The target is a DNA-binding LytR/AlgR family response regulator from Saprospirales.

Target sequence: MNPINCLIVDDEELARRLVGSYCDRLSDLRVVGEANNPVAAMDILREHEIDLLFLDIQMPEMTGLDFLRTLRRPPAVILTTAYSDYALEGFELDVVDYLVKPFSFERFVRAVGKAREYRFSDVARSGAPPPQSDAPPYQLVRSDRKTYRIPHADILYIESMREYVAYHTPTGRTLALGSLKQLEEELPANFLRVHKSYIVAKDKVEVLEGNMLHIGGAKIPIGGSYREHVKQELFS

Starting nanobody (VHH) sequence: EVQLVESGGGLVQAGESLRLSCAASGSTSSIFMMGWYRQPPGKQREGVAAIASDGSTSYAESVKGRFAISKANAKNTVYLQMNSLRPEDTAVYYCKVLTTYGSYWGQGTQVTVSS

Predicted structure:
């Protein structure tokens, strides 16, 4: 794995040294530059790909918050500050964490851990959806020595019947050996487990009546342990 | 993939209190900050309060001393206690969370403070 390129921006030399020394103790962090003011920081951001920015709030002339607001595509940001009352401003600017001075190495490690998770979980960070899966838009189902292609769009719900599952479509049902547990792992996100015995297509649910979902002409029960999650996914 | 449900809004008289709740569901282990915005009638949306995972809180100047943000980690729920409400606090209040996958917003809950 490539190192995480870090920039340290703080007008106080001792603060930069502390952060630098903490970065040196973590083998996956590389301090690419340090700046004592926003203008110098912008030069470094222009010249290098920075993954993680340690940014002091309190700087002469321009605060770290004002500086951050000028960036079109900021890296992951950890704010540093002498004051605990900047959480709202950091929240408004989608920062990863903020560190109230003086902070321990343990606290630093936790903040960097959040930045690693933020950085590596990925491209969908600012609400962009993940890329669509390469998985085909159908389920391959082996039944009676035949292989069926059942489009996901045709599946209303899937019912567990001991060692078989039944794929219910408007034209009928197809039984195959399998389990709902395995199918949960294979099916696209528009399918929801609602009961130990049922998976439903979320876009096919018509009505909730008591603890029953109406799908086509069928009434599918919601299991007790599934009830809160199902209400969140379908009727929130 | 986080879903947010706000509750607790309504109509109250000036000087009274309300408590807003925001319950998060879905991929909630990725949440590291939670907070509230509001949009007064005819004005831009503005931040109200935020709470970080370590419990640090901060508030807009206009609500300091009157509002208190808190959270229940076991329930993935953030609260906004609004005391000494004023007519200028009238707004739609929105919950927002920051996650490793992006930010997510609630649908909003109306708070109306009459004089």
């Amino acid at each position: 794995m490539n190192p995480i390129n870090c920039l340290i921006v703080d007008d106080e030399e001792l603060a930069r040294r502390l952060v630098g020394s903490y970065c040196d103790r973590l083998s996956d962090l590389r301090v690419v530059g340090e700046a004592n003011n926003p203008v110098a920081a912008m030069d470094i951001l222009r010249e290098h790909e920075i993954d993680l920015l340690f940014l002091d709030i309190q700087m002469p002339e321009m605060t770290g918050l004002d500086f951050l607001r000028t960036l079109r595509r900021p890296p992951a940001v950890i704010l540093t500050t002498a004051y605990s009352d900047y959480a709202l401003e950091g929240f408004e600017l989608d920062v990863v964490d903020y560190l109230v001075k003086p902070f321990s190495f343990e606290r630093f490690v936790r903040a960097v851990g959040k930045a690693r998770e933020y950085r590596f979980s990925d491209v969908a960070r600012s609400g962009a959806p993940p890329p669509q899966s390469d998985a085909p838009p159908y389920q391959l189902v082996r039944s009676d020595r035949k292989t069926y292609r059942i489009p996901h769009a045709d599946i209303l719900y899937i019912e567990s019947m001991r060692e078989y599952v039944a794929y219910h479509t408007p034209t009928g049902r197809t039984l195959a050996l399998g389990s709902l547990k395995q199918l949960e792992e294979e099916l696209p996100a528009n399918f929801l487990r609602v009961h130990k015995s049922y998976i439903v297509a979320k876009d096919k649910v018509e009505v909730l009546e008591g603890n029953m979902l109406h799908i086509g002409g069928a009434k599918i029960p919601i299991g007790g342990s599934y009830r809160e999650h199902v209400k969140q996914e379908l009727f929130s | 993939e986080v879903q947010l449900v706000e509750s607790g809004g309504g109509l109250v008289q000036a000087g009274e209190s309300l408590r807003l709740s925001c319950a998060a569901s879905g991929s909630t282990s990725s949440i590291f900050m939670m907070g509230w915005y509001r949009q007064p009638p005819g004005k831009q949306r503005e931040g109200v309060a935020a709470i970080a995972s370590d419990g640090s809180t901060s508030y807009a100047e206009s609500v300091k001393g009157r509002f208190a943000i808190s959270k229940a980690n076991a329930k993935n729920t953030v609260y906004l206690q609004m005391n000494s409400l004023r007519p200028e606090d009238t707004a739609v209040y929105y919950c927002k969370v920051l996650t490793t996958y992006g930010s997510y917003w609630g649908q909003g809950t109306q708070v109306t403070v009459s004089s």

All structures and binding outcomes described here are computed predictions, not measurements.

The first design carries D54N in CDR2, where binder D54 has no steady contact with the target. The variant is predicted to associate less readily than the starting nanobody, which remains the running best. No reliable pose emerges for it. The substitution removes a negative charge with little change in size, but the contacts do not explain why that matters.

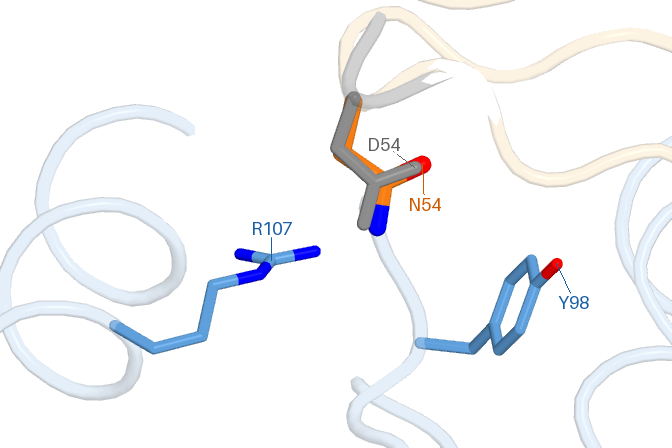
Close-up of D54N with target Y98 and R107, showing the old side chain in gray, the new one in orange and target residues in blue. Each close-up shows one of several predicted models, with close polar atoms joined by dashes; the text goes by what most predictions agree on, which may be fewer bonds.

Y101F removes the hydroxyl from a CDR3 tyrosine that rests against target S121. Following this substitution, the target is expected to be bound about as well as by the running best, and Y101 is retained. F101 only grazes target R119 and R125, and the hydroxyl appears to contribute little.

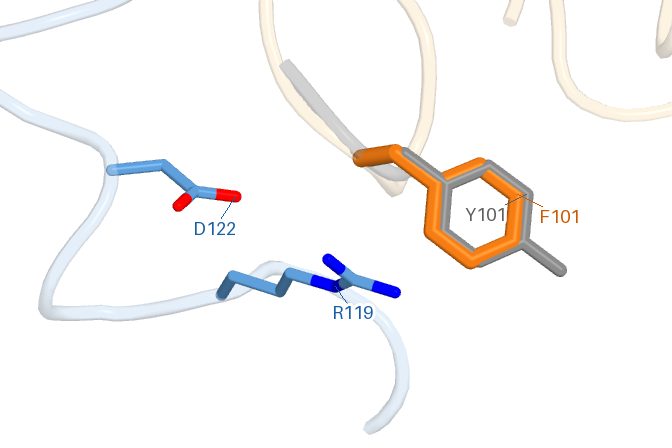
Binder Y101F with target R119 and D122.

G35K places a long, charged side chain in CDR1, at a glycine that only just reaches target F91. The predicted effect on binding is unfavorable, so G35 stays. The variant cannot be placed with confidence; a lysine may be too large and too polar for the space beside that aromatic ring.

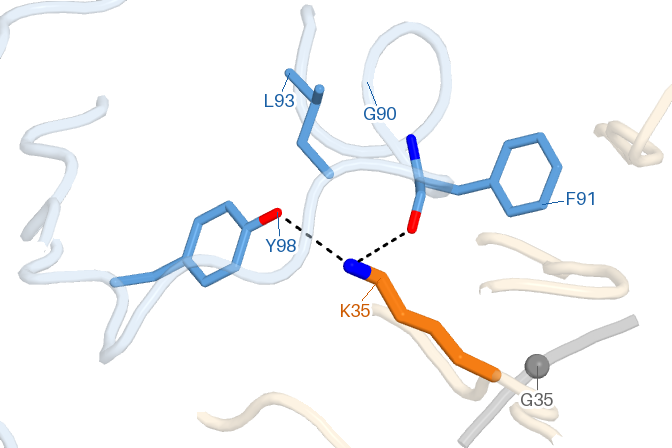
Binder G35K with target G90, F91, L93 and Y98.

Consider S53W, at a CDR2 serine in faint contact with target K114. It tends to worsen modelled binding and is set aside. With no dependable pose, the cause is uncertain, although the bulky indole may not fit where a small polar group does.

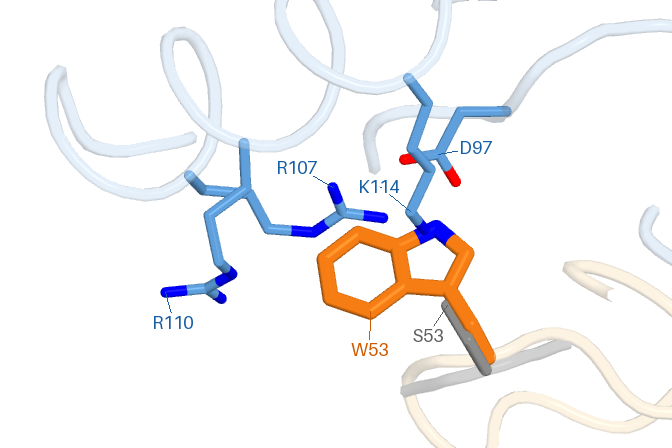
Binder S53W with target D97, R107, R110 and K114.

Y59P replaces a CDR2 tyrosine that brushes target L88. This variant is predicted to associate about as readily as the running best and is not carried forward. P59 brushes the same leucine, while binder Y101 loses its contact with target S121. Neither that contact nor the ring at binder position 59 seems to carry much weight.

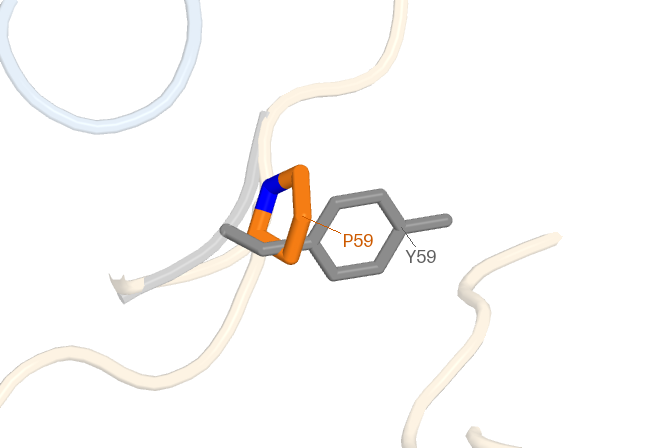
Binder Y59P, with no target residue near enough to be drawn.

M33F changes a CDR1 methionine lying against target A87 and F91. Following this substitution, the target is expected to be bound better, and the design becomes the running best. F33 keeps both contacts and adds target G90. A flat, rigid ring probably covers this nonpolar stretch of helix more fully than a flexible methionine, and it offers target F91 an aromatic partner.

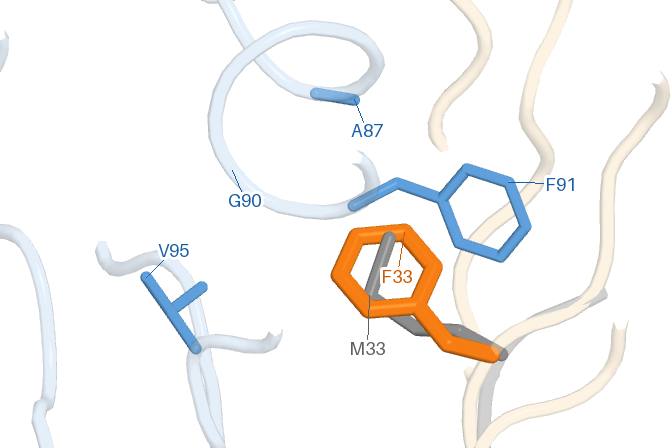
Binder M33F with target A87, G90, F91 and V95.

On the M33F background, S58R replaces a CDR2 serine that sits against target D85, A87 and L88 and hydrogen-bonds to the L88 backbone. The computed effect is strongly unfavorable, and the substitution is dropped. The variant has no well-defined pose. Although target D85 offers an opposite charge, a long cationic side chain may be hard to accommodate against the neighboring alanine and leucine.

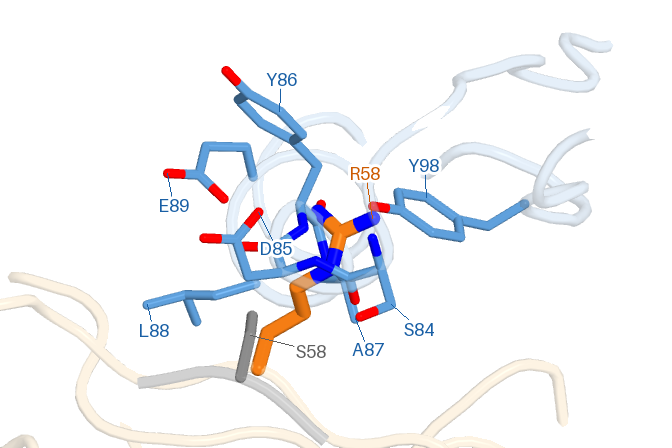
Binder S58R with target residues S84 through E89 and Y98.

Consider S103G, which strips the side chain from a CDR3 serine that skims target G127. It tends to leave predicted binding much as it is, and S103 is kept. G103 lightly touches target A124 and G127, the pose shifts, and binder P41, T90 and T112 lose contact with target D203. Those framework contacts are therefore probably incidental.

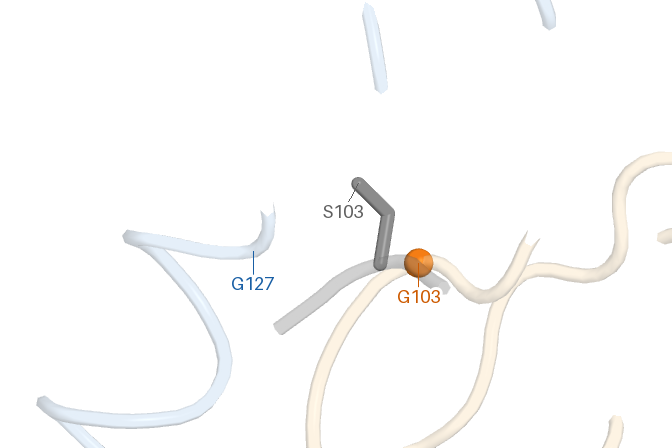
Binder S103G with target G127.

S58I returns to the serine that contacts target D85, A87 and L88 and bonds to the L88 backbone. The variant is predicted to associate more readily, making M33F with S58I the running best. I58 gives up the hydrogen bond and the D85 contact but lies against target A87 and L88, a nonpolar pair that plausibly suits isoleucine better than serine or arginine.

Contacts also change elsewhere. Binder Y37 gains hydrogen bonds to the backbone of target L88 and E92, and binder R45 gains a salt bridge with E92. Binder F32 and F33 lose contact with target V96 and A87, respectively, and binder G47 loses its backbone hydrogen bond to target E92. The benefit may thus come partly from rearranged framework contacts.

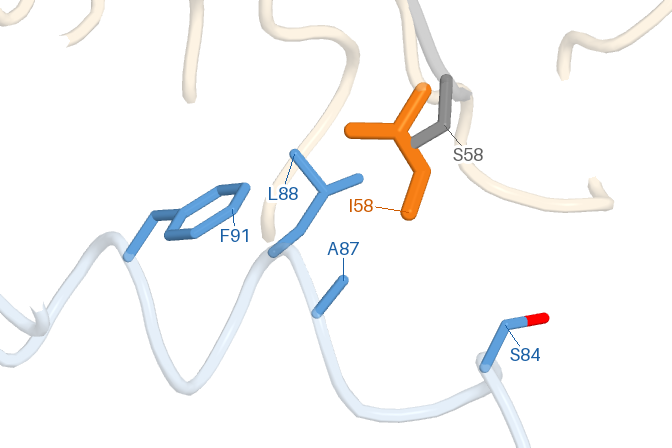
Binder S58I with target S84, A87, L88 and F91.

K96R alters a CDR3 lysine that forms a salt bridge with target D94 and hydrogen bonds to the backbone of target F91 and E92. Following this substitution, the target is expected to be bound far worse than by the running best, so K96 stays. No trustworthy pose is found. Since the charge is preserved, geometry is the likely cause: the longer arginine, with its flat guanidinium group, may not fit a site where lysine's compact amine meets these partners together.

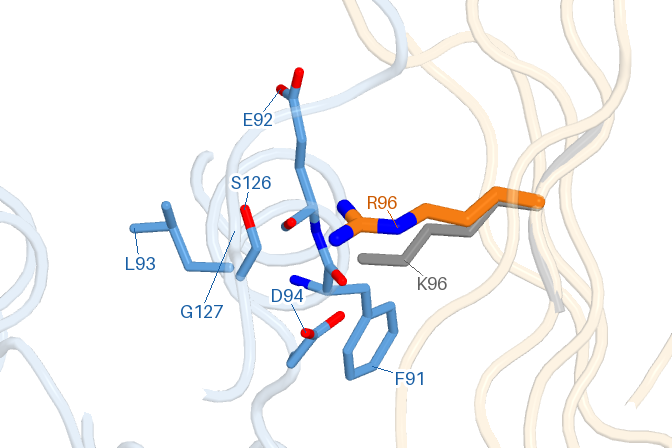
Binder K96R with target F91, E92, L93 and D94.

F33L exchanges the CDR1 ring that rests on target F91 for a branched aliphatic side chain. The predicted effect is strongly unfavorable, and F33 is retained. L33 still contacts target F91, which suggests that a nonpolar contact alone does not replace the breadth or aromatic character of the ring.

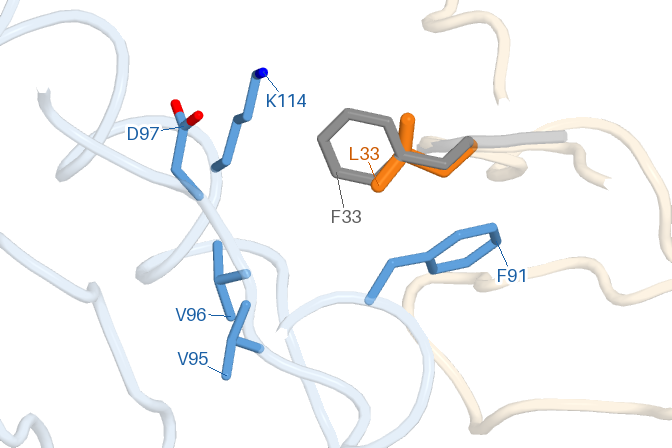
Binder F33L with target F91, V95, V96, D97 and K114.

Consider Y101K, at the CDR3 tyrosine that now leans on target R119. It tends to leave modelled binding about the same and is not adopted. K101 brings its positive charge close to that of target R119, while binder K96 gains packing against target E92. As with phenylalanine here, the tolerance suggests a peripheral position.

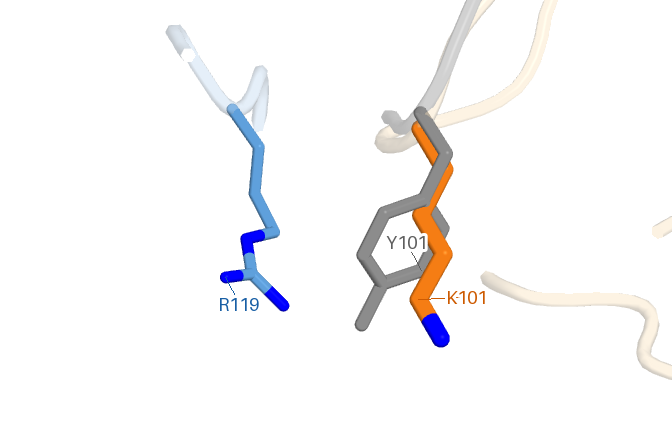
Binder Y101K with target R119.

D54N is now made alongside M33F and S58I, where binder D54 still lacks a stable target contact. The variant is predicted to associate far less readily than the running best, and D54 stays. Again there is no reliable pose, and direct contacts offer no explanation. The aspartate might support the CDR2 conformation or provide longer-range attraction to basic target residues.

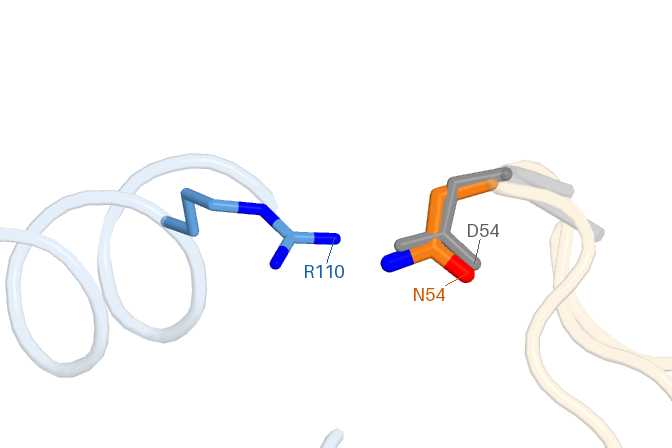
Binder D54N with target R110.

L98Y replaces a CDR3 leucine that lies against target D94. Following this substitution, the target is expected to be bound much worse than by the running best, which keeps L98. The variant's placement is uncertain; a longer, rigid phenol may crowd the region where binder K96 also meets target D94.

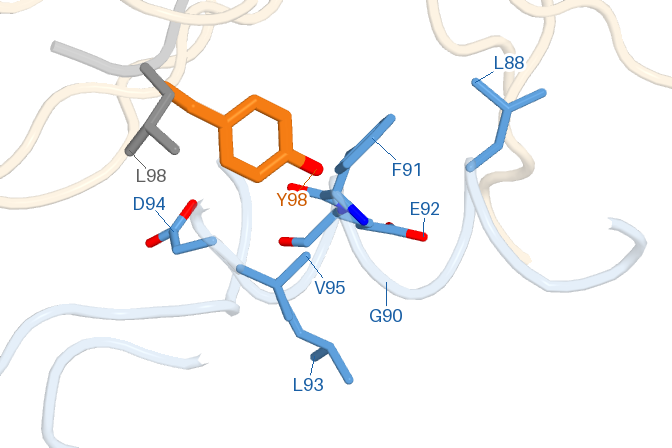
Binder L98Y with target L88 and residues G90 through V95.

F33V puts a small, β-branched residue in place of the ring contacting target F91. The computed effect is strongly unfavorable, and the running best is unchanged. No convincing pose results. Valine probably falls well short of covering the surface that phenylalanine does.

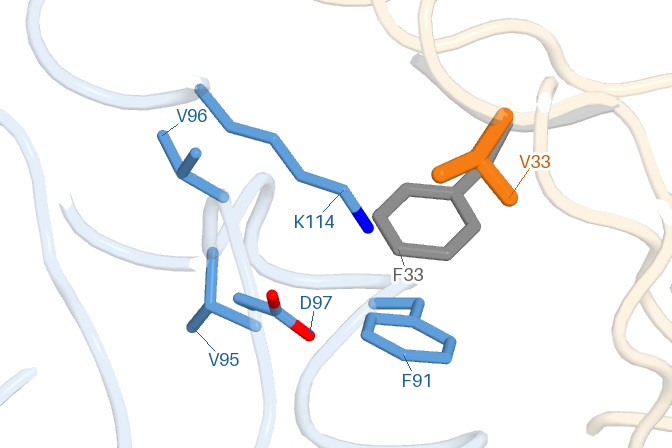
Binder F33V with target F91, V95, V96, D97 and K114.

Consider F33I, another replacement for the same partner of target F91. It tends to worsen predicted binding, so F33 remains. I33 keeps the contact with F91, and the contacts do not show why the loss is milder than with leucine. Methionine, leucine, valine and isoleucine all trail phenylalanine, consistent with a preference for an aromatic ring.

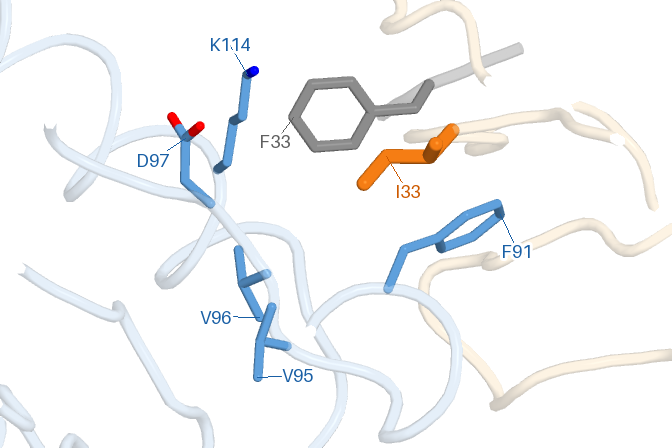
Binder F33I with target F91, V95, V96, D97 and K114.

A52L enlarges a CDR2 alanine that makes no consistent contact with the target. The variant is predicted to associate far more readily and becomes the running best. L52 reaches target F91, the pose shifts, and binder I58 now meets F91 as well. The leucine probably fills an empty space, completing a nonpolar enclosure of that ring with binder F33 and I58.

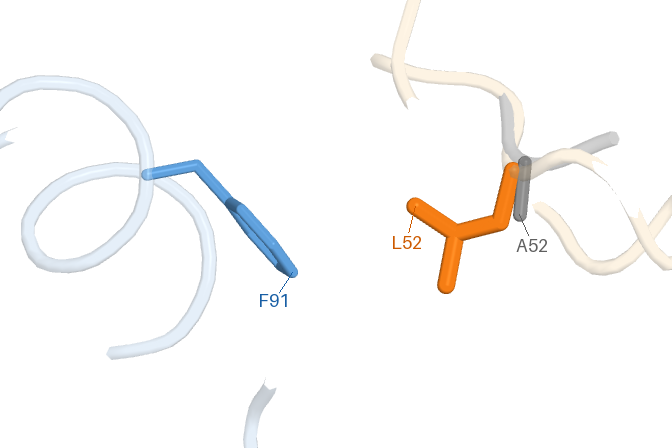
Binder A52L with target F91.

The best design overall combines M33F, A52L and S58I. It is predicted to bind far better than the starting nanobody, and its interface is modelled with confidence.

Final sequence: EVQLVESGGGLVQAGESLRLSCAASGSTSSIFFMGWYRQPPGKQREGVAAILSDGSTIYAESVKGRFAISKANAKNTVYLQMNSLRPEDTAVYYCKVLTTYGSYWGQGTQVTVSS

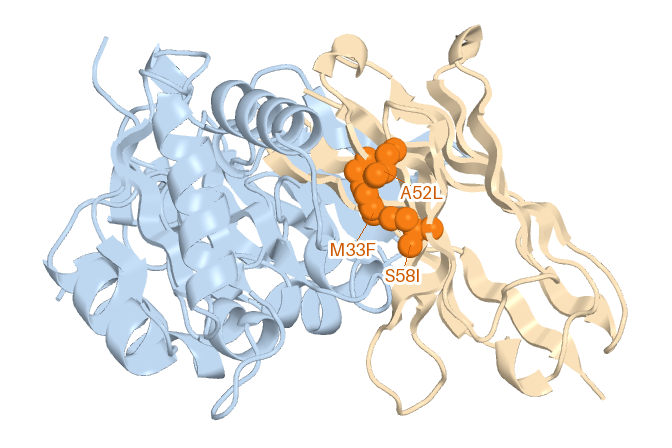
The whole final complex, with the target in pale blue, the binder in pale orange and the side chains from M33F, A52L and S58I as orange spheres.

The predictions favor a binder that surrounds target F91 with well-fitted nonpolar side chains: phenylalanine at binder position 33, leucine at 52 and 98, and isoleucine at 58, which also covers target A87 and L88. Beside this core, they favor polar partners for target E92 and D94. Binder K96 pairs with D94 and bonds to the backbone of target F91 and E92, binder R45 pairs with E92, binder Y37 bonds to the backbone of target L88 and E92, and binder S103 bonds to D94. Further packing comes from binder W105 on target E92, binder F32 on target V96 and Y118, and binder T100 on target E117, although these positions are untested.

On the binder, the predictions argue against aliphatic replacements for F33, arginine at 58 or 96, tyrosine at 98, lysine at 35 and tryptophan at 53. They also favor keeping aspartate at 54, despite its lack of a steady contact. Positions 59, 101 and 103 tolerate the substitutions tried, with no clear gain in predicted binding.